# Fitting a helical minibinder to an HPt domain-containing protein

The site on this HPt domain-containing protein posed a problem of mixed chemistry. Its helices displayed leucine, isoleucine and valine side chains among hydroxyl groups and charges of both signs. A binder had to cover greasy surface while compensating any polar groups it took away from water.

Target sequence: MIEPNLNYIEQLARGDDSIRQTLIQVIKDEFPDEKKEYFECLKTKNSEIIASNVHRIKHKFSILGLETSYNSAVKLEEVLRNNQSNQGLQEEFENTLAAITKYLKTI

Starting minibinder, 85 residues: SDDNREELKKILKELEEIIEELEEEEEEEEEEDEEDEELLQNIKEILKAIERILKSPGPIDPRSVPILRYFADYFEEKRRKRLAQ

Predicted structure:
């Protein structure tokens, strides 16, 4: 079950609302472009380029409290950097992207 | 713990340098750009978060280092793109 949340952002902000809003806004501004770039990079079929996109995006999983998804993204990155593929890890990564997309619309 | 604290200090220094460069460029221009003001404010908010972590006693959450490094790299990239335009 993939449930993004703001628990870590709240911890980082320590009750400072301007810090909290800054963290949220940066994620909302950047994530759609990162997601778009990931899917564009899939078309290259270049494992190293795809891995770089996974590396960049996975930090948003951790920021949004998705530690299981983050750990799976780390494994996907390693597979890709070894010039390999793993359909299950890729599907899990893309399901997480969809969950974040939906979540960001609600906040 | 000591390694995480030292890494956060490095990130803090990097953000301070970005702020100094942006403020120096702003002084040379006659009009303020709304995007430049927003970028500066965002960087200052992240810097404030790091300072509060460093002032707190106790161990640092190891997740904070890669996350705050991510934000610092994001801001450096935004600054570089603005200078290229």
């Amino acid at each position: 079950m993939i449930e993004p949340n703001l628990n870590y952002i709240e911890q980082l902000a320590r009750g400072d609302d301007s810090i909290r809003q800054t963290l949220i806004q940066v994620i909302k501004d950047e994530f759609p472009d990162e997601k778009k770039e990931y899917f564009e990079c899939l078309k290259t079929k270049n494992s190293e380029i795809i891995a770089s996109n996974v590396h960049r995006i996975k930090h948003k999983f951790s920021i949004l409290g998705l530690e299981t998804s983050y750990n799976s993204a780390v494994k996907l990155e390693e597979v890709l950097r070894n010039n390999q593929s793993n359909q299950g890890l890729q599907e899990e990564f893309e399901n997480t992207l969809a969950a974040i997309t939906k979540y960001l619309k609600t906040i | 713990s000591d390694d995480n604290r030292e890494e956060l200090k490095k990130i803090l220094k990097e953000l301070e340098e970005i702020i100094e460069e942006l403020e120096e460029e702003e002084e040379e221009e006659e009009e303020e750009d709304e995007e430049d003001e927003e970028l500066l404010q965002n960087i200052k908010e992240i810097l404030k978060a790091i300072e509060r972590i460093l002032k707190s006693p106790g161990p640092i959450d190891p997740r904070s280092v890669p996350i705050l490094r991510y934000f610092a790299d994001y801001f450096e990239e935004k600054r570089r793109k603005r200078l290229a335009q």

Every structure and outcome here came from a computational prediction, and none from a laboratory measurement. Each variant was made from, and compared with, the best design so far, called the reference. All mutations were in the binder.

## Helix 3 and the surface beneath it

The first variant combined S64Q and I67L. Binder S64 had hydrogen-bonded to target Y8, while I67 rested against target Y8, S62 and I63. Here the pair lowered predicted binding. Q64 only grazed target L12, and L67 lay against target L12 and I63. Their loss of contact with target Y8 may have mattered, although binder R63 gained a hydrogen bond to it, and neither mutation could be blamed alone.

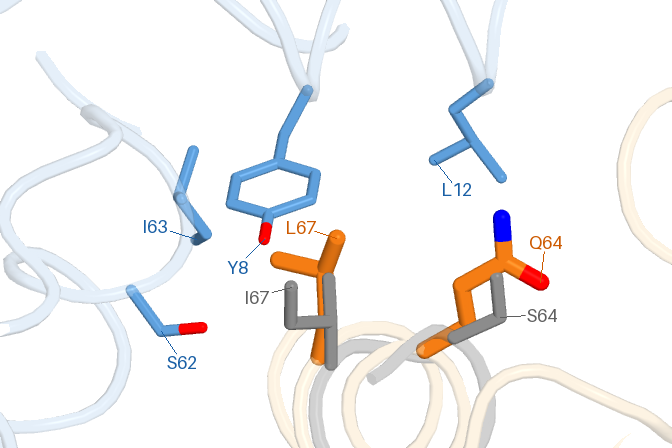
S64Q and I67L near target Y8, L12, S62 and I63, with old side chains gray, new ones orange and target residues blue. Throughout, dashed lines are the polar contacts of just the one model drawn; the description keeps to bonds found in a majority of the models.

The binder was next altered by Y70K, replacing a tyrosine that hydrogen-bonded to target E34 and K60 and leaned on target H59 and I63. Its predicted grip was greatly loosened. K70 retained only the contact with target H59. A flexible cation probably could not replace a broad ring whose hydroxyl can both donate and accept hydrogen bonds.

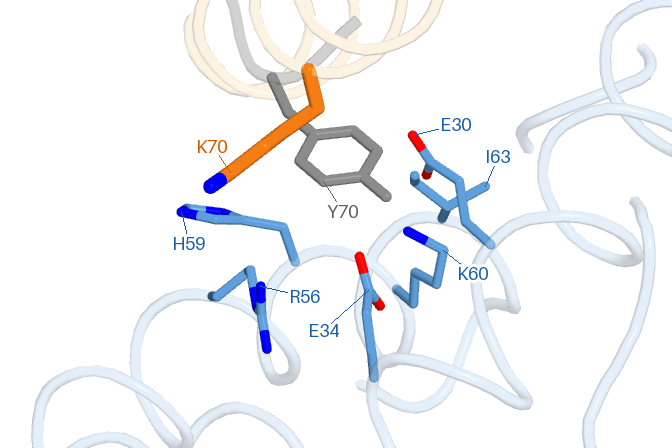
Y70K with target E34, H59, K60 and I63.

R63Y and I67N came together. Binder R63 had touched target Y8 and formed a salt bridge with target E67, one helical turn from the nonpolar contacts of binder I67. This variant was dropped, being predicted to bind worse. Y63 met target E67 without a salt bridge, and N67 hydrogen-bonded to target Y8 and S62. Those bonds may not have repaid the cost of burying an amide against target I63, but the mutations were not separated.

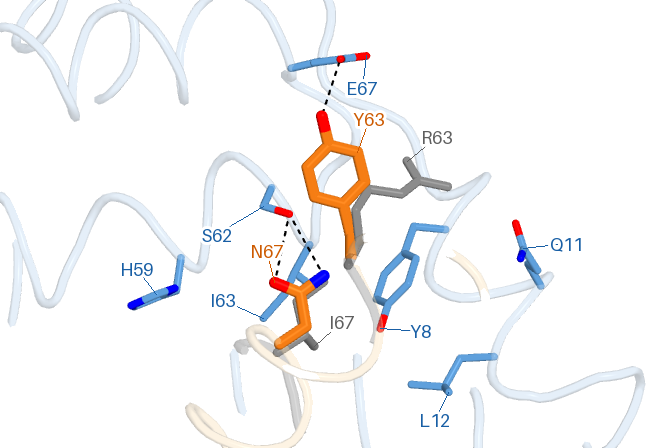
R63Y and I67N with target Y8, S62, I63 and E67.

I67A shortened the same isoleucine, while F71D replaced a ring that lay on target L23, V26 and I63. The outcome was a strong predicted destabilization of the complex. No reliable bound arrangement emerged, so new contacts could not be assigned. Removing nonpolar bulk while pointing a carboxylate at hydrocarbon was a plausible combined cause.

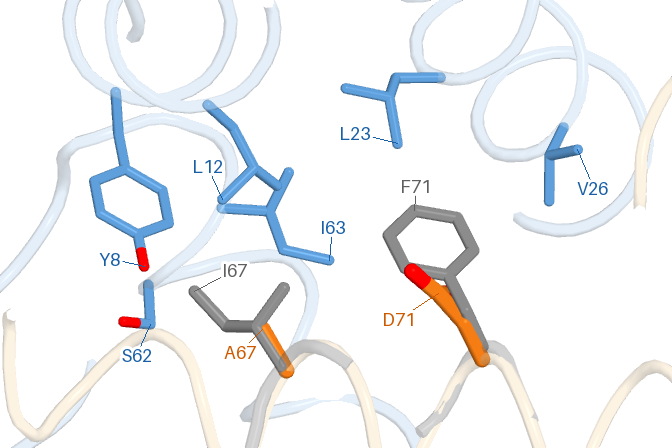
I67A and F71D laid onto the earlier design's pose, with target Y8, L23, V26 and I63.

F75W enlarged a binder ring that rested on target V26. Here the mutation reduced modelled binding. W75 still touched that valine, while binder S64 lost its backbone hydrogen bond to target Y8. The larger ring found no new partner and may have nudged the helix.

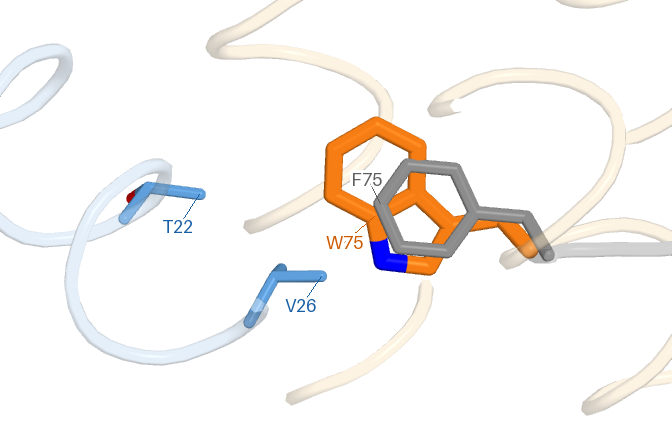
F75W with target T22 and V26.

The binder was then altered by R63A, removing the arginine that touched target Y8 and paired with target E67. Its predicted grip stayed about as it was, and the reference stood. A63 still reached target Y8, suggesting that the arginine's salt bridge had offered little net benefit.

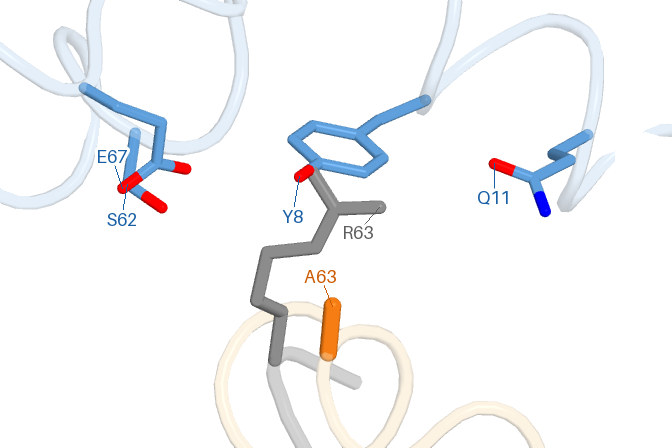
R63A with target Y8, Q11, S62 and E67.

R63K exchanged that same arginine, the partner of target Y8 and E67, for a shorter cation. This variant was a keeper, predicted to bind better, and became the reference. K63 preserved the arginine's contacts and added a hydrogen bond to the backbone of target S62. Since alanine had matched arginine, the gain probably reflected the placement of lysine's amine more than charge alone.

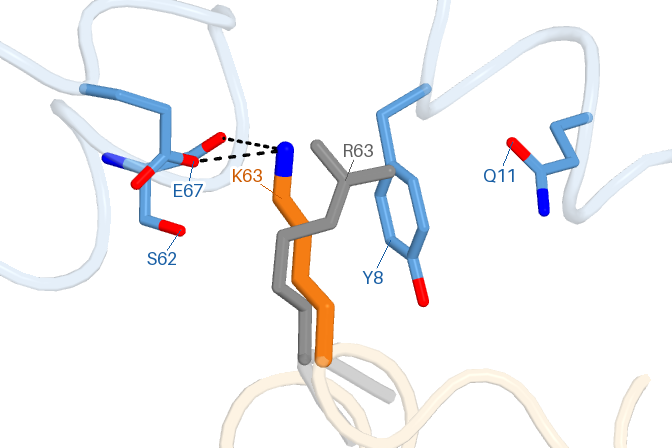
R63K with target Y8, Q11, S62 and E67.

Y70K was tried again on this reference, where the tyrosine hydrogen-bonded to target E30 and K60 and lay against target H59, K60 and I63. The outcome was a much less stable modelled complex. K70 touched only target H59, and hydrogen bonds from binder D61 to target Q11 and from binder S64 to target Y8 disappeared. Lysine again seemed unable to fill the ring's place.

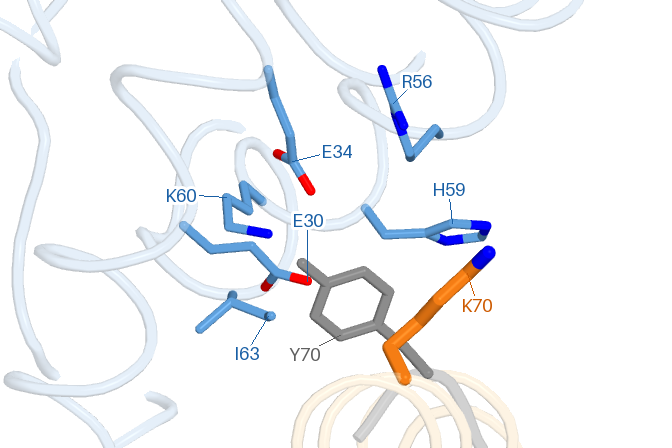
Y70K with target E30, H59, K60 and I63.

Y70R and F71L replaced that tyrosine together with the neighboring ring, which covered target L23, V26 and I63. Here the pair sharply lowered predicted binding. R70 formed salt bridges with target E30 and E34 but approached the positive target R56 and K60, while L71 reached only target V26. Repulsion and reduced nonpolar coverage could each have outweighed the new ion pairs.

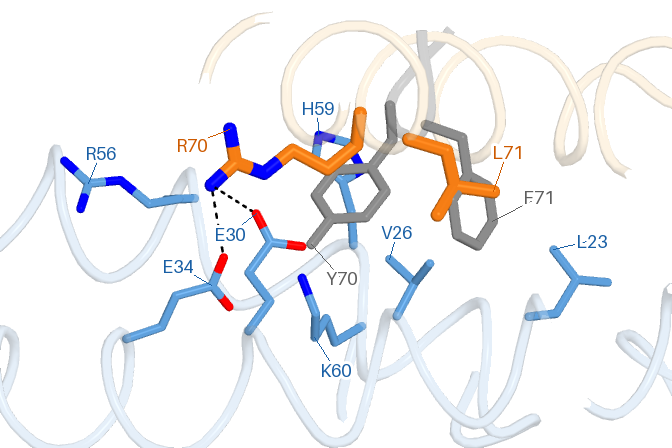
Y70R and F71L with target L23, V26, E30, E34, R56 and K60.

## Helix 2 and its neighbors

The binder was altered by I46W, at an isoleucine that met target L23. Its computed grip was severely loosened. The variant could not be placed on the target with confidence, so no contacts explained the loss, though tryptophan may simply have been too large.

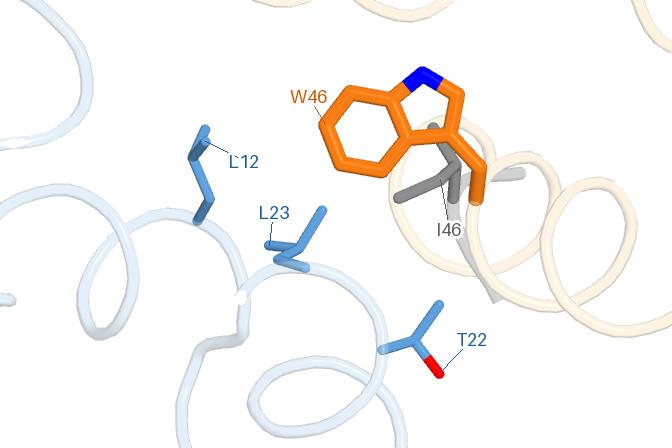
I46W with target L12, T22 and L23.

A49F put a ring where a binder methyl group had touched target I19. This variant was dropped, with far worse predicted binding. F49 reached target L12, A13 and I19, but binder E45 lost its packing against target S18 and I19, and binder K48 lost its salt bridge to target D16. The ring probably acted as a wedge, gaining contacts at its neighbors' expense.

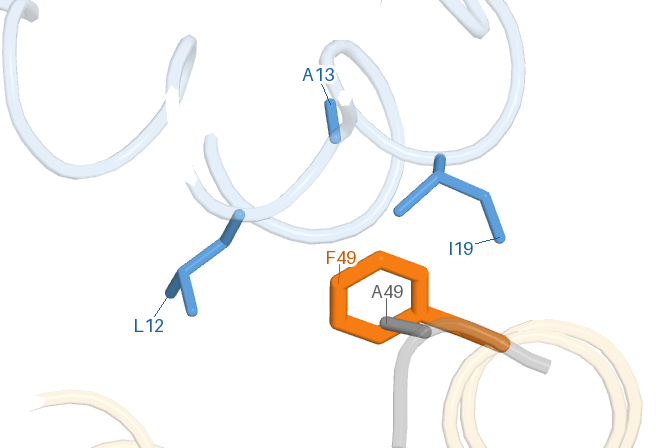
A49F with target L12, A13 and I19.

K48H replaced the lysine that paired with target D16, hydrogen-bonded to target S18 and lay along target I19. The outcome was a predicted destabilization of the complex. H48 made no lasting target contact, although binder N42 and E45 gained hydrogen bonds to target T22. Histidine, shorter and mostly neutral, apparently could not span the gap.

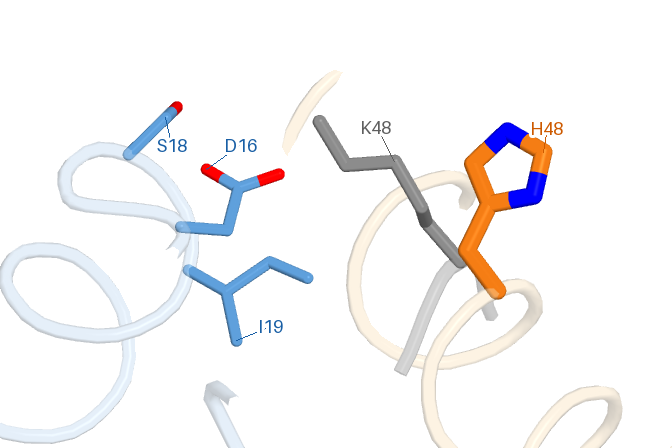
K48H with target D16, S18 and I19.

E45F removed a glutamate that sat near the like charge of target D16, touched target S18, I19 and T22, and hydrogen-bonded to S18 and the I19 backbone. Here the mutation lowered expected binding. F45 contacted only target I19, and the salt bridge from binder K48 to target D16 was lost. Relief from repulsion seemingly did not compensate for the missing polar interactions.

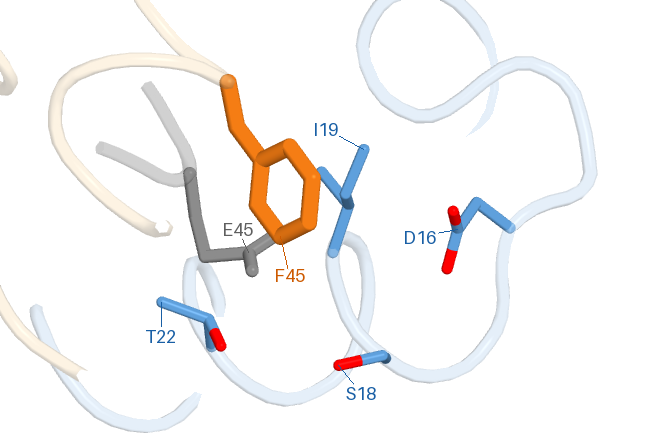
E45F with target D16, S18, I19 and T22.

The binder was next altered by I53E and, on helix 3, S64F. I53 had only brushed target L12 and R14, while S64 hydrogen-bonded to target Y8. The predicted grip remained much as it was, and neither mutation was carried forward. E53 touched target L12 and paired with target R14, and F64 covered target Q11 and L12. These gains may have been offset by losing the serine's bonds and the bond from binder D61 to target Q11.

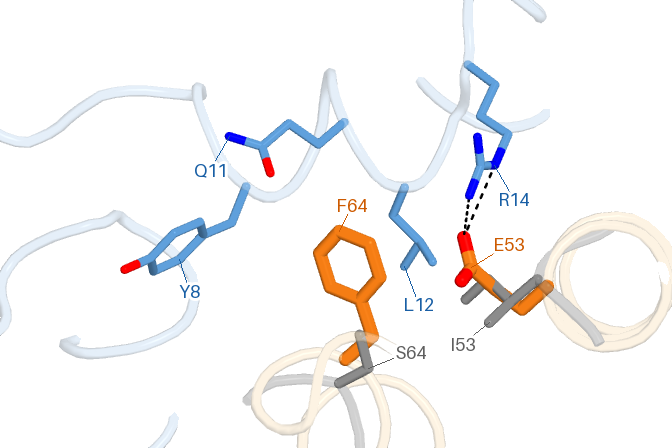
I53E and S64F with target Y8, Q11, L12 and R14.

## Around target L23

I46K introduced a charge at the binder isoleucine that rested on target L23. This variant was dropped, being predicted to bind far worse. As with tryptophan, no dependable complex emerged. Together, the substitutions suggested a need for a nonpolar side chain of moderate size.

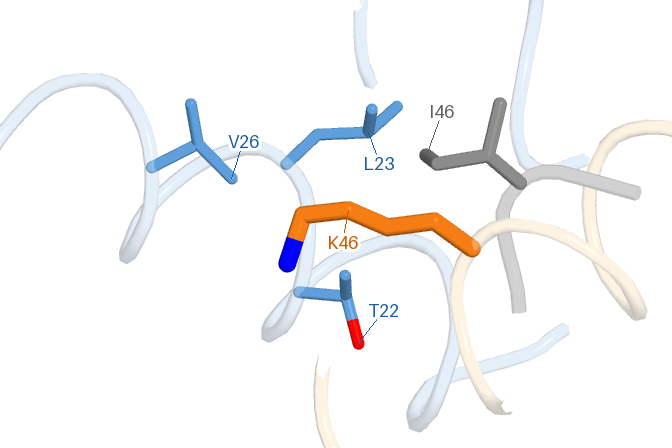
I46K with target T22, L23 and V26.

F71Y added a hydroxyl to the binder ring lying on target L23, V26 and I63. The outcome was a predicted stabilization of the complex, and this variant became the reference. Y71 kept the ring's contacts and hydrogen-bonded to the backbone of target L23. Binder I67 and L68 also gained contact with target L12, although S64 lost its bonds to target Y8. The hydroxyl probably helped because it found a partner without sacrificing nonpolar coverage.

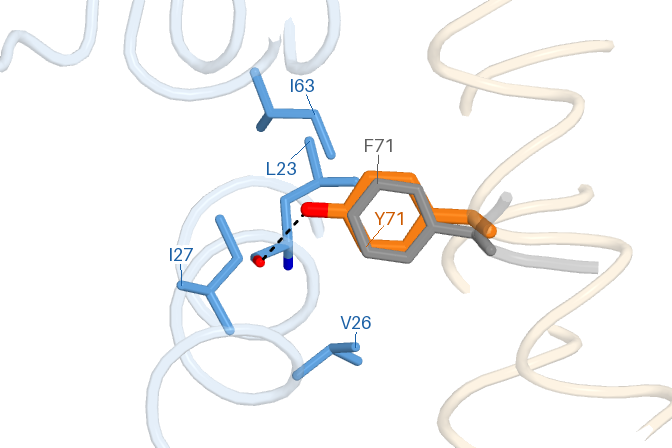
F71Y with target L23, V26, I27 and I63.

## The polar rim

E45N was combined with I53G. In the reference, binder E45 hydrogen-bonded to target S18, touched target S18 and T22, and lay near target D16, while I53 skimmed target L12 and R14. Here the pair raised predicted binding, and both mutations entered the reference. N45 hydrogen-bonded to target S18, its backbone and T22, and also touched target I19. G53 scarcely met target R14. A neutral amide plausibly removed repulsion while preserving polar bonding, but its contribution was not isolated from the glycine's.

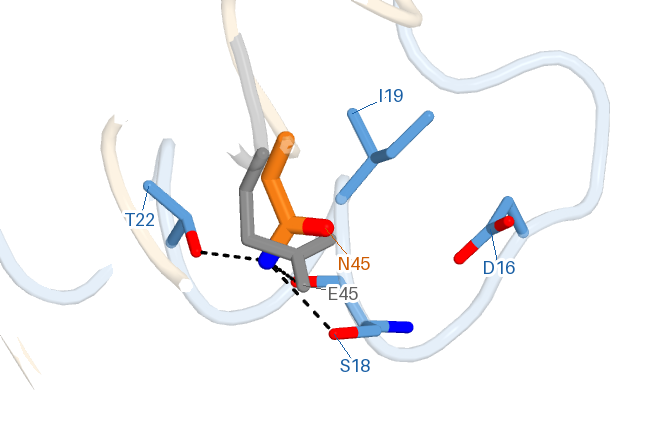
E45N with target D16, S18, I19 and T22.

The binder was then altered by K48R and Y74S. By now K48 touched only target I19, while Y74 lay on target V26 and E30. The predicted grip was essentially unchanged, so the reference stood. R48 kept the lysine's contact and formed a salt bridge with target D16, and S74 hydrogen-bonded to target E30. The polar gains may have balanced the lost ring, or each mutation may have mattered little.

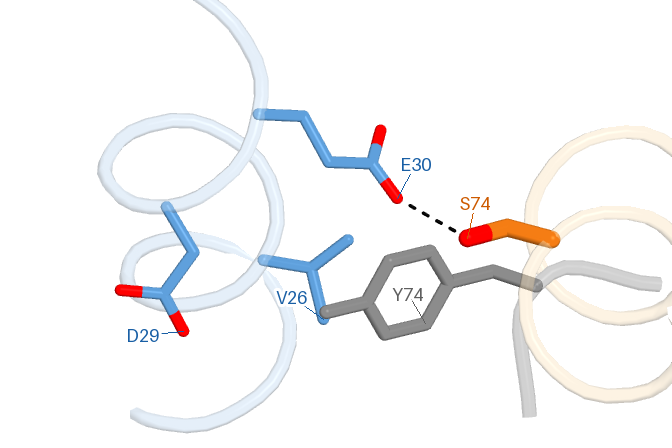
Y74S with target V26, D29 and E30.

## The interface as a whole

The best design carried E45N, I53G, R63K and F71Y. It was predicted to bind far better than the starting design, and its interface was modelled with confidence.

Final sequence: SDDNREELKKILKELEEIIEELEEEEEEEEEEDEEDEELLQNIKNILKAIERGLKSPGPIDPKSVPILRYYADYFEEKRRKRLAQ

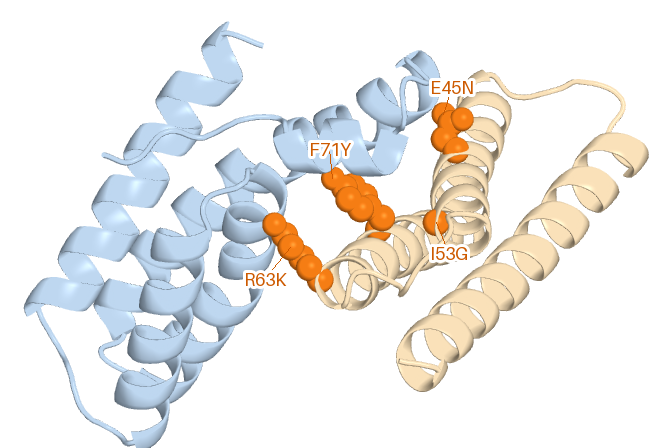
The whole final complex, with the target pale blue, the binder pale orange and side chains that differ from the start as orange spheres.

The predictions favored a closely fitted nonpolar center, with binder I46 near target T22 and L23, binder I67 against target Y8 and I63, and a small residue at binder position 49. They also favored tyrosines at binder positions 70 and 71. These rings covered target V26 and I63, while Y70 hydrogen-bonded to target E30 and K60, and Y71 to the target L23 backbone. The case for I67 rested only on paired mutations.

At the binder's rim, the predictions favored lysine at 63, a long cation at 48 and, alongside G53, a neutral amide at 45. They disfavored extra bulk at 46, 49 and 75, phenylalanine at 45, histidine at 48, and charge at 46, 70 and probably 71. New contacts were most promising when the side chain making them also preserved the central packing.